Interviewer: What surface does this nanobody cover on its target, a bacterial 2-phospho-L-lactate guanylyltransferase?

The target sequence is: MQATSFTYDPGTRSGSVLLDDGTPVDFDAPAFDAGGLRLLRPGQRVRIETEGEGASLRITLVTLQTL

The starting nanobody is: QVQLVESGGGLVQAGGSLRLSCAASGNSFSIIRGGWYRQTPGSQRELVATIWLGLLPFAGNTNYVDSVKGRFTISGDNAKNTVYLQMSSLKPEDTAVYYCNLYIQDYSTGYTYKYWGQGTQVTVSS

Predicted starting complex, target first:
């Protein structure tokens, strides 16, 4: 699933992404660490892995989108 | 460092009105998105209203939970670094702790951060 990085706090290694409809979805440090990135910059296209749907949607991995 | 100050809550009779305010203090930032959530004891925090103040194409968009449509209005004023919730035609079921949520772009760090207020009690008596 693709998204765009929105917030990132380097002190906690957590933040949020925007879905294509503009909905922000939080990710925690484990989800960030699973993607192997050192940091996220605002506006980067990311690939996310998720569990659940709708209000239960949870991000399990965030990484950069590759071609 | 951004600090949030919530105000405007209190006790009001059914049919009355309140205006909640959430002011961000600090330097070199702008509010990109604001929102109000509410919570009663024993329940999860519920979205009430959201507004985009920046970030195209979303700027100007608002969203409301169905139970408050036509009664509540969210607005923002970046000149005052404040997001508001105008609550009209209040009902006893609107009684809750109201929390503001702001997404703020901090120009000194280049990042956007999410902040929560401490909450303000709204009590609507019958």
């Amino acid at each position: 699933m693709q998204a765009t990085s929105f917030t990132y706090d380097p002190g906690t290694r957590s933040g949020s992404v925007l879905l294509d409809d503009g909905t922000p979805v939080d990710f925690d440090a484990p989800a960030f660490d699973a993607g192997g990135l050192r940091l996220l910059r605002p506006g980067q296209r990311v690939r996310i892995e998720t569990e659940g749907e709708g209000a239960s949607l949870r991000i399990t991995l965030v990484t950069l989108q590759t071609l | 460092q951004v600090q949030l100050v919530e105000s405007g809550g209190g006790l009001v009779q059914a049919g009355g009105s309140l205006r909640l305010s959430c002011a961000a203090s600090g330097n070199s930032f702008s509010i990109i998105r604001g929102g109000w959530y509410r919570q009663t004891p024993g329940s999860q925090r519920e979205l009430v209203a959201t507004i985009w103040l920046g970030l195209l194409p979303f700027a100007g968009n608002t969203n409301y939970v169905d139970s408050v449509k036509g009664r509540f209005t969210i607005s923002g004023d970046n000149a005052k670094n404040t997001v508001y919730l105008q609550m009209s035609s209040l009902k006893p079921e609107d009684t809750a702790v109201y929390y503001c949520n702001l997404y703020i772009q901090d120009y000194s760090t280049g990042y956007t951060y999410k902040y929560w207020g401490q909450g303000t009690q709204v009590t609507v008596s019958s």

Designer: It covers a patch of strands and adjoining loops. The target's Phe6, Leu18 and Pro24 offer nonpolar surface, the stretch from Thr7 to Pro10 lies against the binder's CDR3, and Asp26 supplies a negative charge. Numbering runs sequentially along each chain, without an antibody scheme. All the structures and outcomes here are computed predictions about the interface, not measurements.

Interviewer: What happens with Arg33Tyr/Gly110Trp, in the binder's CDR1 and CDR3?

Designer: Predicted affinity decreases sharply from the starting design. Arg33 originally rests on the target's Pro24, and Gly110 grazes its Pro42. The mutant has no reliable pose, so its contacts are unknown, and neither new ring can be blamed individually.

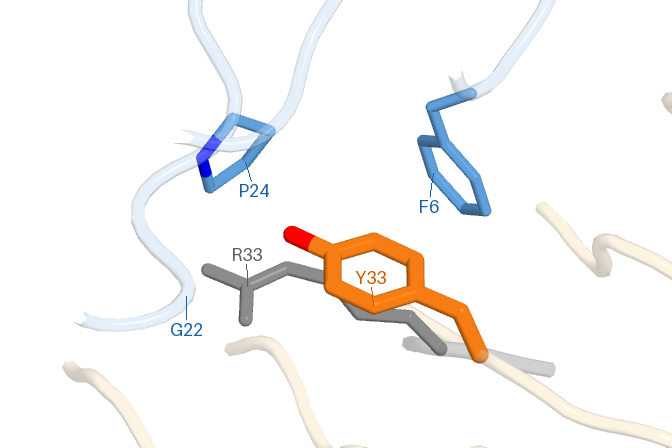
Arg33Tyr near the target's Phe6, Gly22 and Pro24, with the old side chain gray, the new one orange and target residues blue. These views use one predicted model apiece and draw its polar contacts as dashes; only those that persist from model to model count as bonds in the text.

Interviewer: And Ile32Val, in CDR1?

Designer: Predicted affinity is essentially unchanged. Both side chains lie against the target's Phe6, so the extra carbon of isoleucine seems dispensable. The starting design remains the running best.

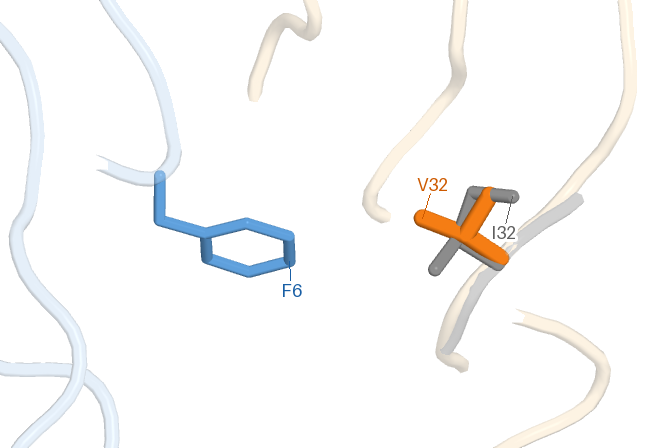
Ile32Val beside the target's Phe6.

Interviewer: How does Tyr113Asn/Lys114Arg fare in CDR3?

Designer: It is predicted to destabilize the complex. Beforehand, Tyr113 sits against the target's Asp9, and Lys114 forms a salt bridge with its Asp26. Arginine keeps the charge while asparagine gives up the ring, but the mutant cannot be placed confidently and the two effects cannot be separated.

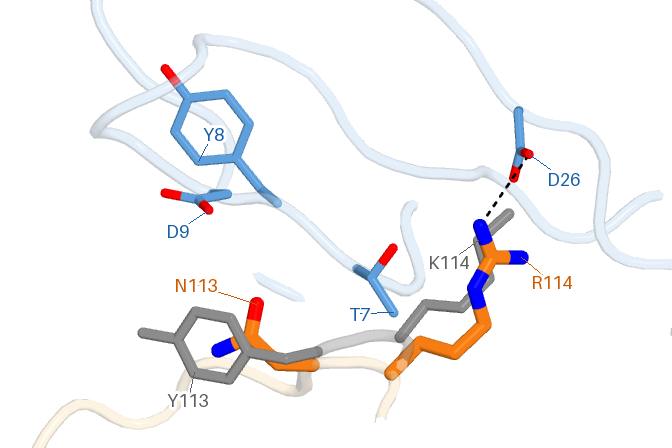
Tyr113Asn/Lys114Arg with the target's Thr7, Tyr8, Asp9 and Asp26.

Interviewer: What about Tyr103Arg, also in CDR3?

Designer: There is a large decrease in predicted affinity. The tyrosine spans the target's Phe6, Thr7 and Pro24, whereas arginine yields no dependable pose. A long, charged side chain may be hard to accommodate on this largely nonpolar spot.

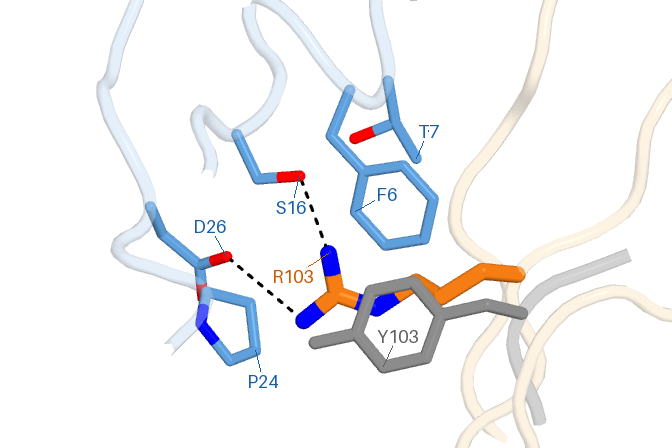
Tyr103Arg with the target's Phe6, Thr7, Ser16, Pro24 and Asp26.

Interviewer: What does Lys114Leu do?

Designer: Predicted affinity decreases. Leucine cannot replace the lysine's salt bridge to the target's Asp26. The mutant's placement is uncertain, but losing that charge pair is a plausible cause.

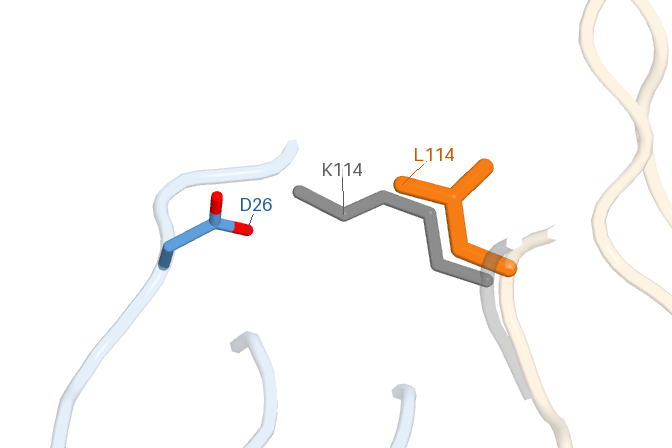
Lys114Leu beside the target's Asp26.

Interviewer: And Tyr103Ser?

Designer: Predicted affinity holds about level. Serine keeps the contact with the target's Phe6 and loses Thr7 and Pro24. Meanwhile, the binder's Arg33 reaches Phe6 and its Lys114 reaches Thr7, which may compensate. The ring is evidently not essential, though the starting design stays the running best.

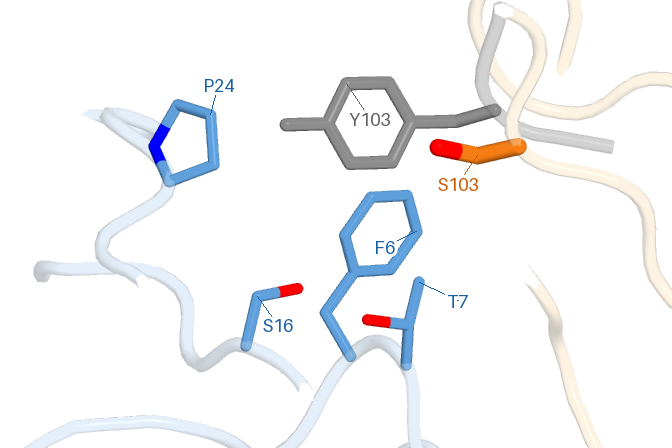
Tyr103Ser with the target's Phe6, Thr7, Ser16 and Pro24.

Interviewer: How about Tyr111Phe, further along CDR3?

Designer: This change is predicted to stabilize the complex, and the mutant becomes the running best. Phenylalanine keeps the tyrosine's contacts with the target's Tyr8 and Pro10 and adds one with Arg41. Without the hydroxyl, the ring may settle more easily against that loop.

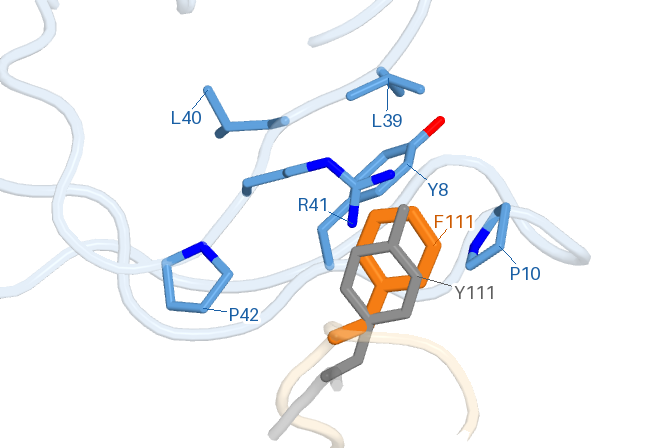
Tyr111Phe with the target's Tyr8, Pro10 and Leu39 through Pro42.

Interviewer: What comes of Phe111Tyr/Thr112Asn on that background?

Designer: Predicted affinity increases greatly, making this the running best. The restored Tyr111 still lies on the target's Tyr8 and Pro10 but gives up Arg41. Thr112 touches the target's Thr7 and shares a backbone-to-backbone hydrogen bond with Tyr8. Asn112 keeps both, contacts Pro42, and adds a hydrogen bond from its side chain to the backbone of Phe6.

Since this mutant differs from the starting design only by Thr112Asn, that change earns the credit. The amide probably has the reach and geometry to pair with the target's strand.

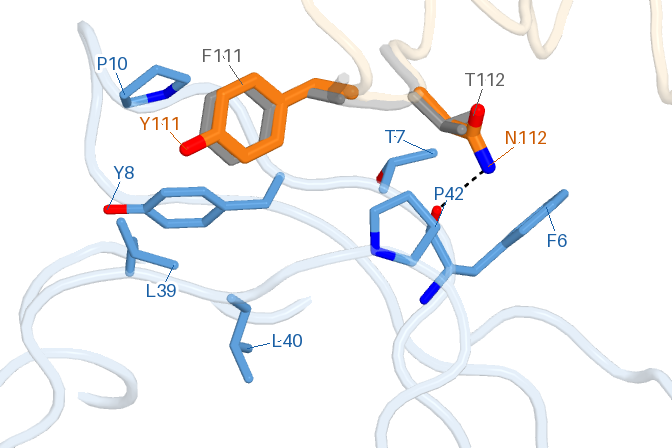
Phe111Tyr/Thr112Asn with the target's Phe6, Thr7, Tyr8, Pro10 and Pro42.

Interviewer: And Asn112Tyr/Tyr113Leu?

Designer: The pair is predicted to destabilize the complex relative to the running best. Tyr112 touches the target's Phe6, Thr7 and Pro42 and keeps the backbone bond with Tyr8, but the hydrogen bond to Phe6 disappears. Leu113 leaves Asp9 and only brushes Thr7 and Tyr8, while the binder's Ile32 loses Phe6. Either change could contribute.

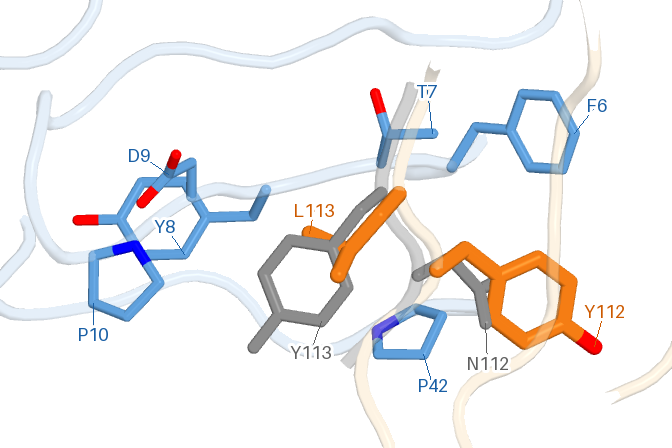
Asn112Tyr/Tyr113Leu with the target's Phe6 through Pro10, and Pro42.

Interviewer: What is the effect of Asn112Val?

Designer: Predicted affinity decreases steeply. Valine fits against the target's Phe6, Thr7 and Pro42, yet both hydrogen bonds are gone, the side-chain one to Phe6 and the backbone one to Tyr8. Nonpolar contact appears to be a poor substitute for them.

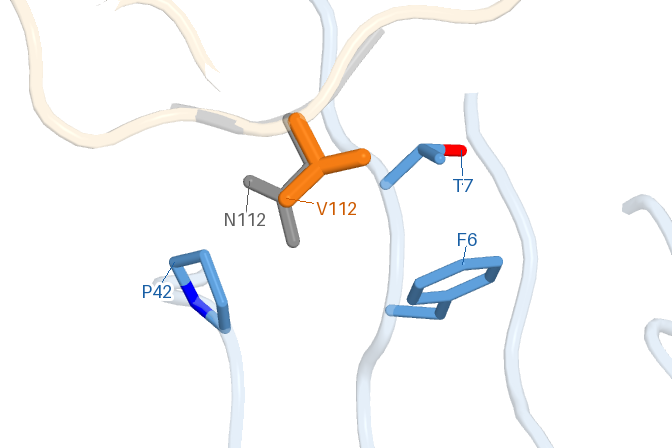
Asn112Val with the target's Phe6, Thr7 and Pro42.

Interviewer: How does Tyr111Arg/Asn112Tyr compare?

Designer: It is predicted to destabilize the complex severely. Where Tyr111 rests on the target's Tyr8 and Pro10, arginine only skims them and Pro42. Tyr112 touches Phe6 and Pro42 but loses Thr7 and both hydrogen bonds. The binder's Ile32 also leaves Phe6, and its Tyr113 leaves Asp9. The loosening looks widespread and cannot be assigned to one change.

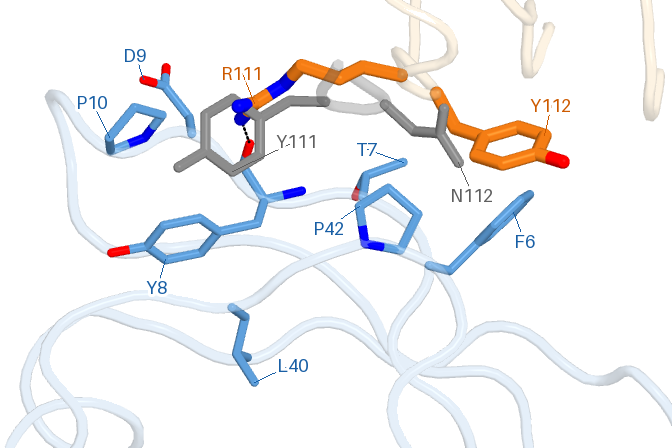
Tyr111Arg/Asn112Tyr with the target's Phe6 through Pro10, Leu40 and Pro42.

Interviewer: What about Arg33Tyr by itself?

Designer: Predicted affinity decreases greatly against the running best. Tyrosine retains the arginine's contact with the target's Pro24 and even adds Phe6, so the contacts don't explain the loss. This change could account for the earlier result with Gly110Trp, although the background differs.

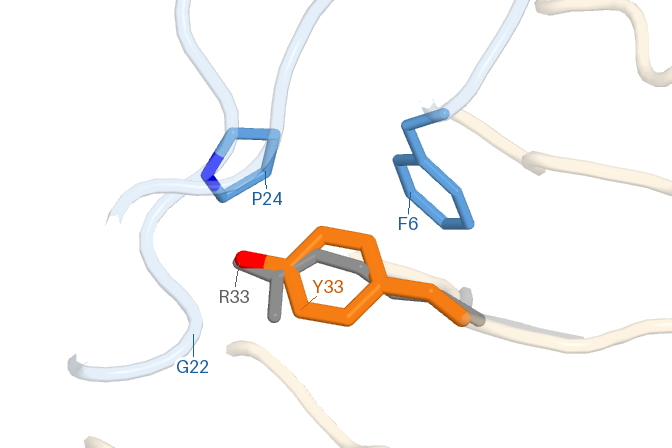
Arg33Tyr with the target's Phe6, Gly22 and Pro24.

Interviewer: And Leu55Phe/Asn112Thr, in CDR2 and CDR3?

Designer: Together they are predicted to destabilize the complex strongly. Leu55 lightly touches the target's Phe6 and Leu18, whereas Phe55 sits against both and Thr4. Elsewhere, the binder's Arg33 gains Phe6, its Phe58 gains Leu18, and its Thr109 makes a backbone hydrogen bond to Arg41.

Thr112 touches Phe6 and Thr7 and keeps the Tyr8 bond, but loses Pro42 and the hydrogen bond to Phe6. Undoing Thr112Asn probably outweighs the added contacts, though Leu55Phe is not assessed alone.

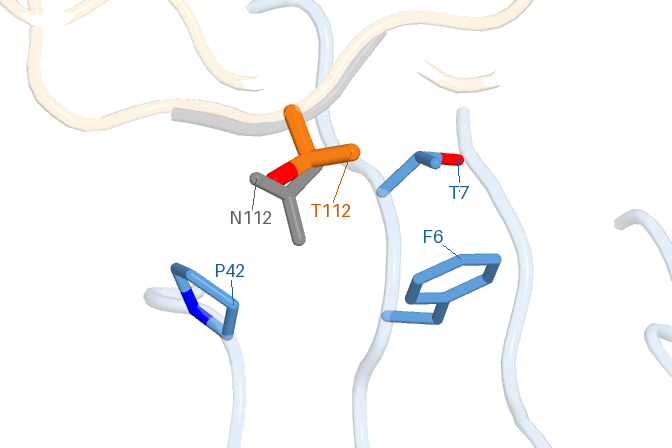
Asn112Thr with the target's Phe6, Thr7 and Pro42.

Interviewer: What happens with Tyr111Leu?

Designer: Predicted affinity barely moves, and the running best stands. Leucine stays on the target's Pro10 but loses Tyr8. With Asn112 next door, a nonpolar side chain seems sufficient here, even without a ring.

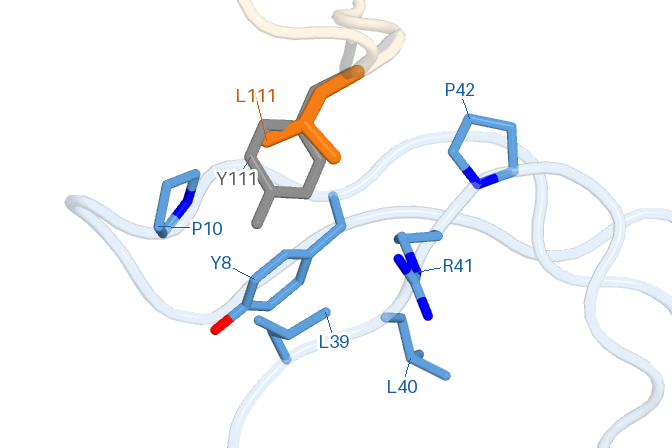
Tyr111Leu with the target's Tyr8, Pro10 and Leu39 through Pro42.

Interviewer: And Tyr103His?

Designer: It is predicted to leave the complex about as stable, so it is not carried forward. Like serine, histidine keeps the target's Phe6 and gives up Thr7 and Pro24. Those two contacts apparently add little at this position.

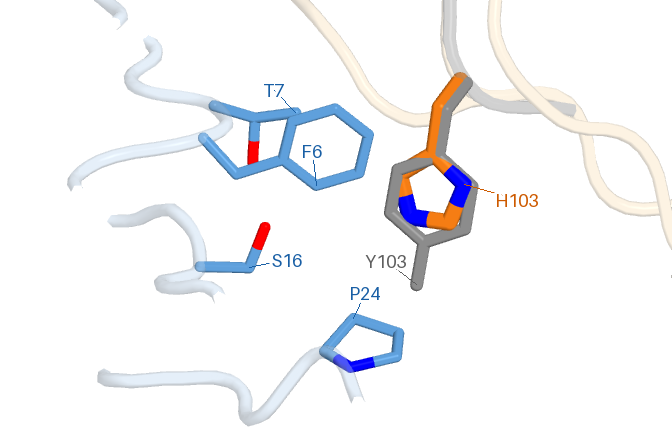
Tyr103His with the target's Phe6, Thr7, Ser16 and Pro24.

Interviewer: How does Arg33Ile/Asn112Met fare?

Designer: The decrease in predicted affinity is large. The changes remove the arginine that lies on the target's Pro24 and the amide that bonds to its Phe6 backbone. No trustworthy pose emerges, and either loss might be responsible.

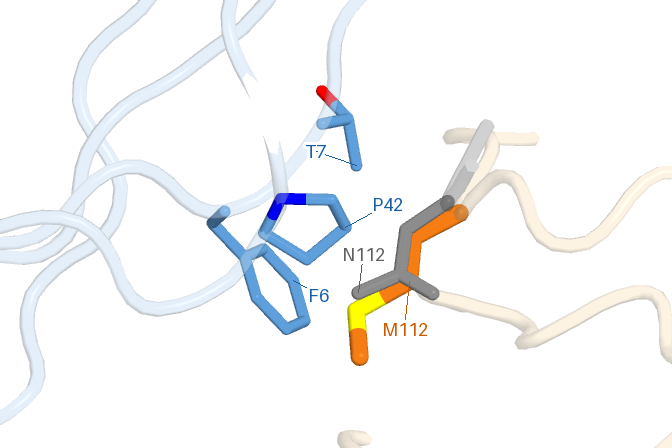
Asn112Met with the target's Phe6, Thr7 and Pro42.

Interviewer: What does Trp52His do in CDR2?

Designer: It is predicted to destabilize the complex greatly. Tryptophan covers the target's Phe6 and Leu18, and histidine trades both for a hydrogen bond to the backbone of Gly22. The binder's Arg33 picks up Phe6, and its Leu55 and Phe58 settle on Leu18, but they seem unable to replace the broad indole ring on this nonpolar patch.

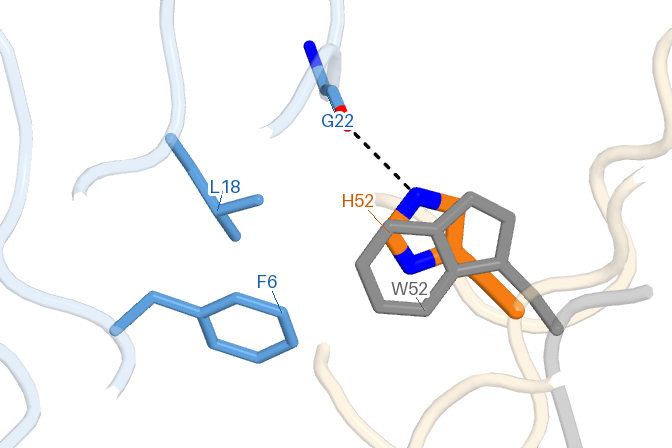
Trp52His with the target's Phe6, Leu18 and Gly22.

Interviewer: Which design comes out best overall?

Designer: The one from Phe111Tyr/Thr112Asn, whose only net change is Thr112Asn. Its predicted affinity is far above the starting design's, with moderate confidence in the modelled interface.

Its sequence is: QVQLVESGGGLVQAGGSLRLSCAASGNSFSIIRGGWYRQTPGSQRELVATIWLGLLPFAGNTNYVDSVKGRFTISGDNAKNTVYLQMSSLKPEDTAVYYCNLYIQDYSTGYNYKYWGQGTQVTVSS

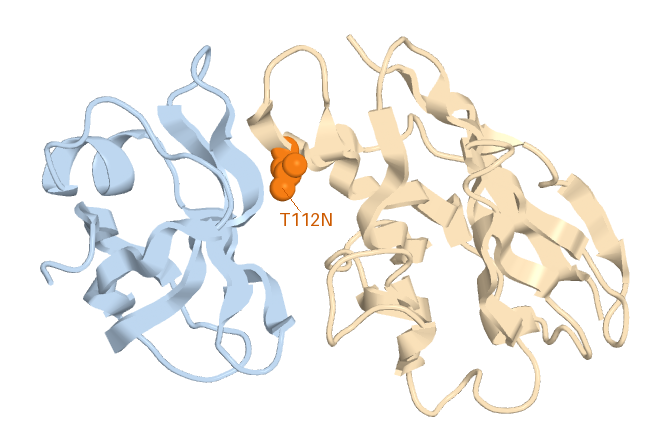
The final complex, with the target pale blue, the binder pale orange and the side chain changed by Thr112Asn as orange spheres.

Interviewer: So what does this target want from a binder?

Designer: The predictions favor a CDR3 that hydrogen-bonds to the target's strand, with Asn112 engaging the backbone at Phe6 and Tyr8. They also favor a large aromatic at binder position 52 over the target's Phe6 and Leu18, lysine at 114 opposite Asp26, and arginine at 33 by Pro24, though the reason for that last preference is unclear.

Other binder positions allow more freedom. Position 32 accepts isoleucine or valine, and 103 accepts tyrosine, serine or histidine. Position 111 accepts tyrosine or leucine, and phenylalanine helps beside Thr112 but is unexamined beside Asn112. Keeping Tyr113 is prudent, although it is never changed alone.

The predictions argue against arginine at 103, tyrosine at 33, histidine at 52, leucine at 114, and trading the amide at 112 for nonpolar bulk. On this surface, extra contacts alone are no assurance of higher predicted affinity.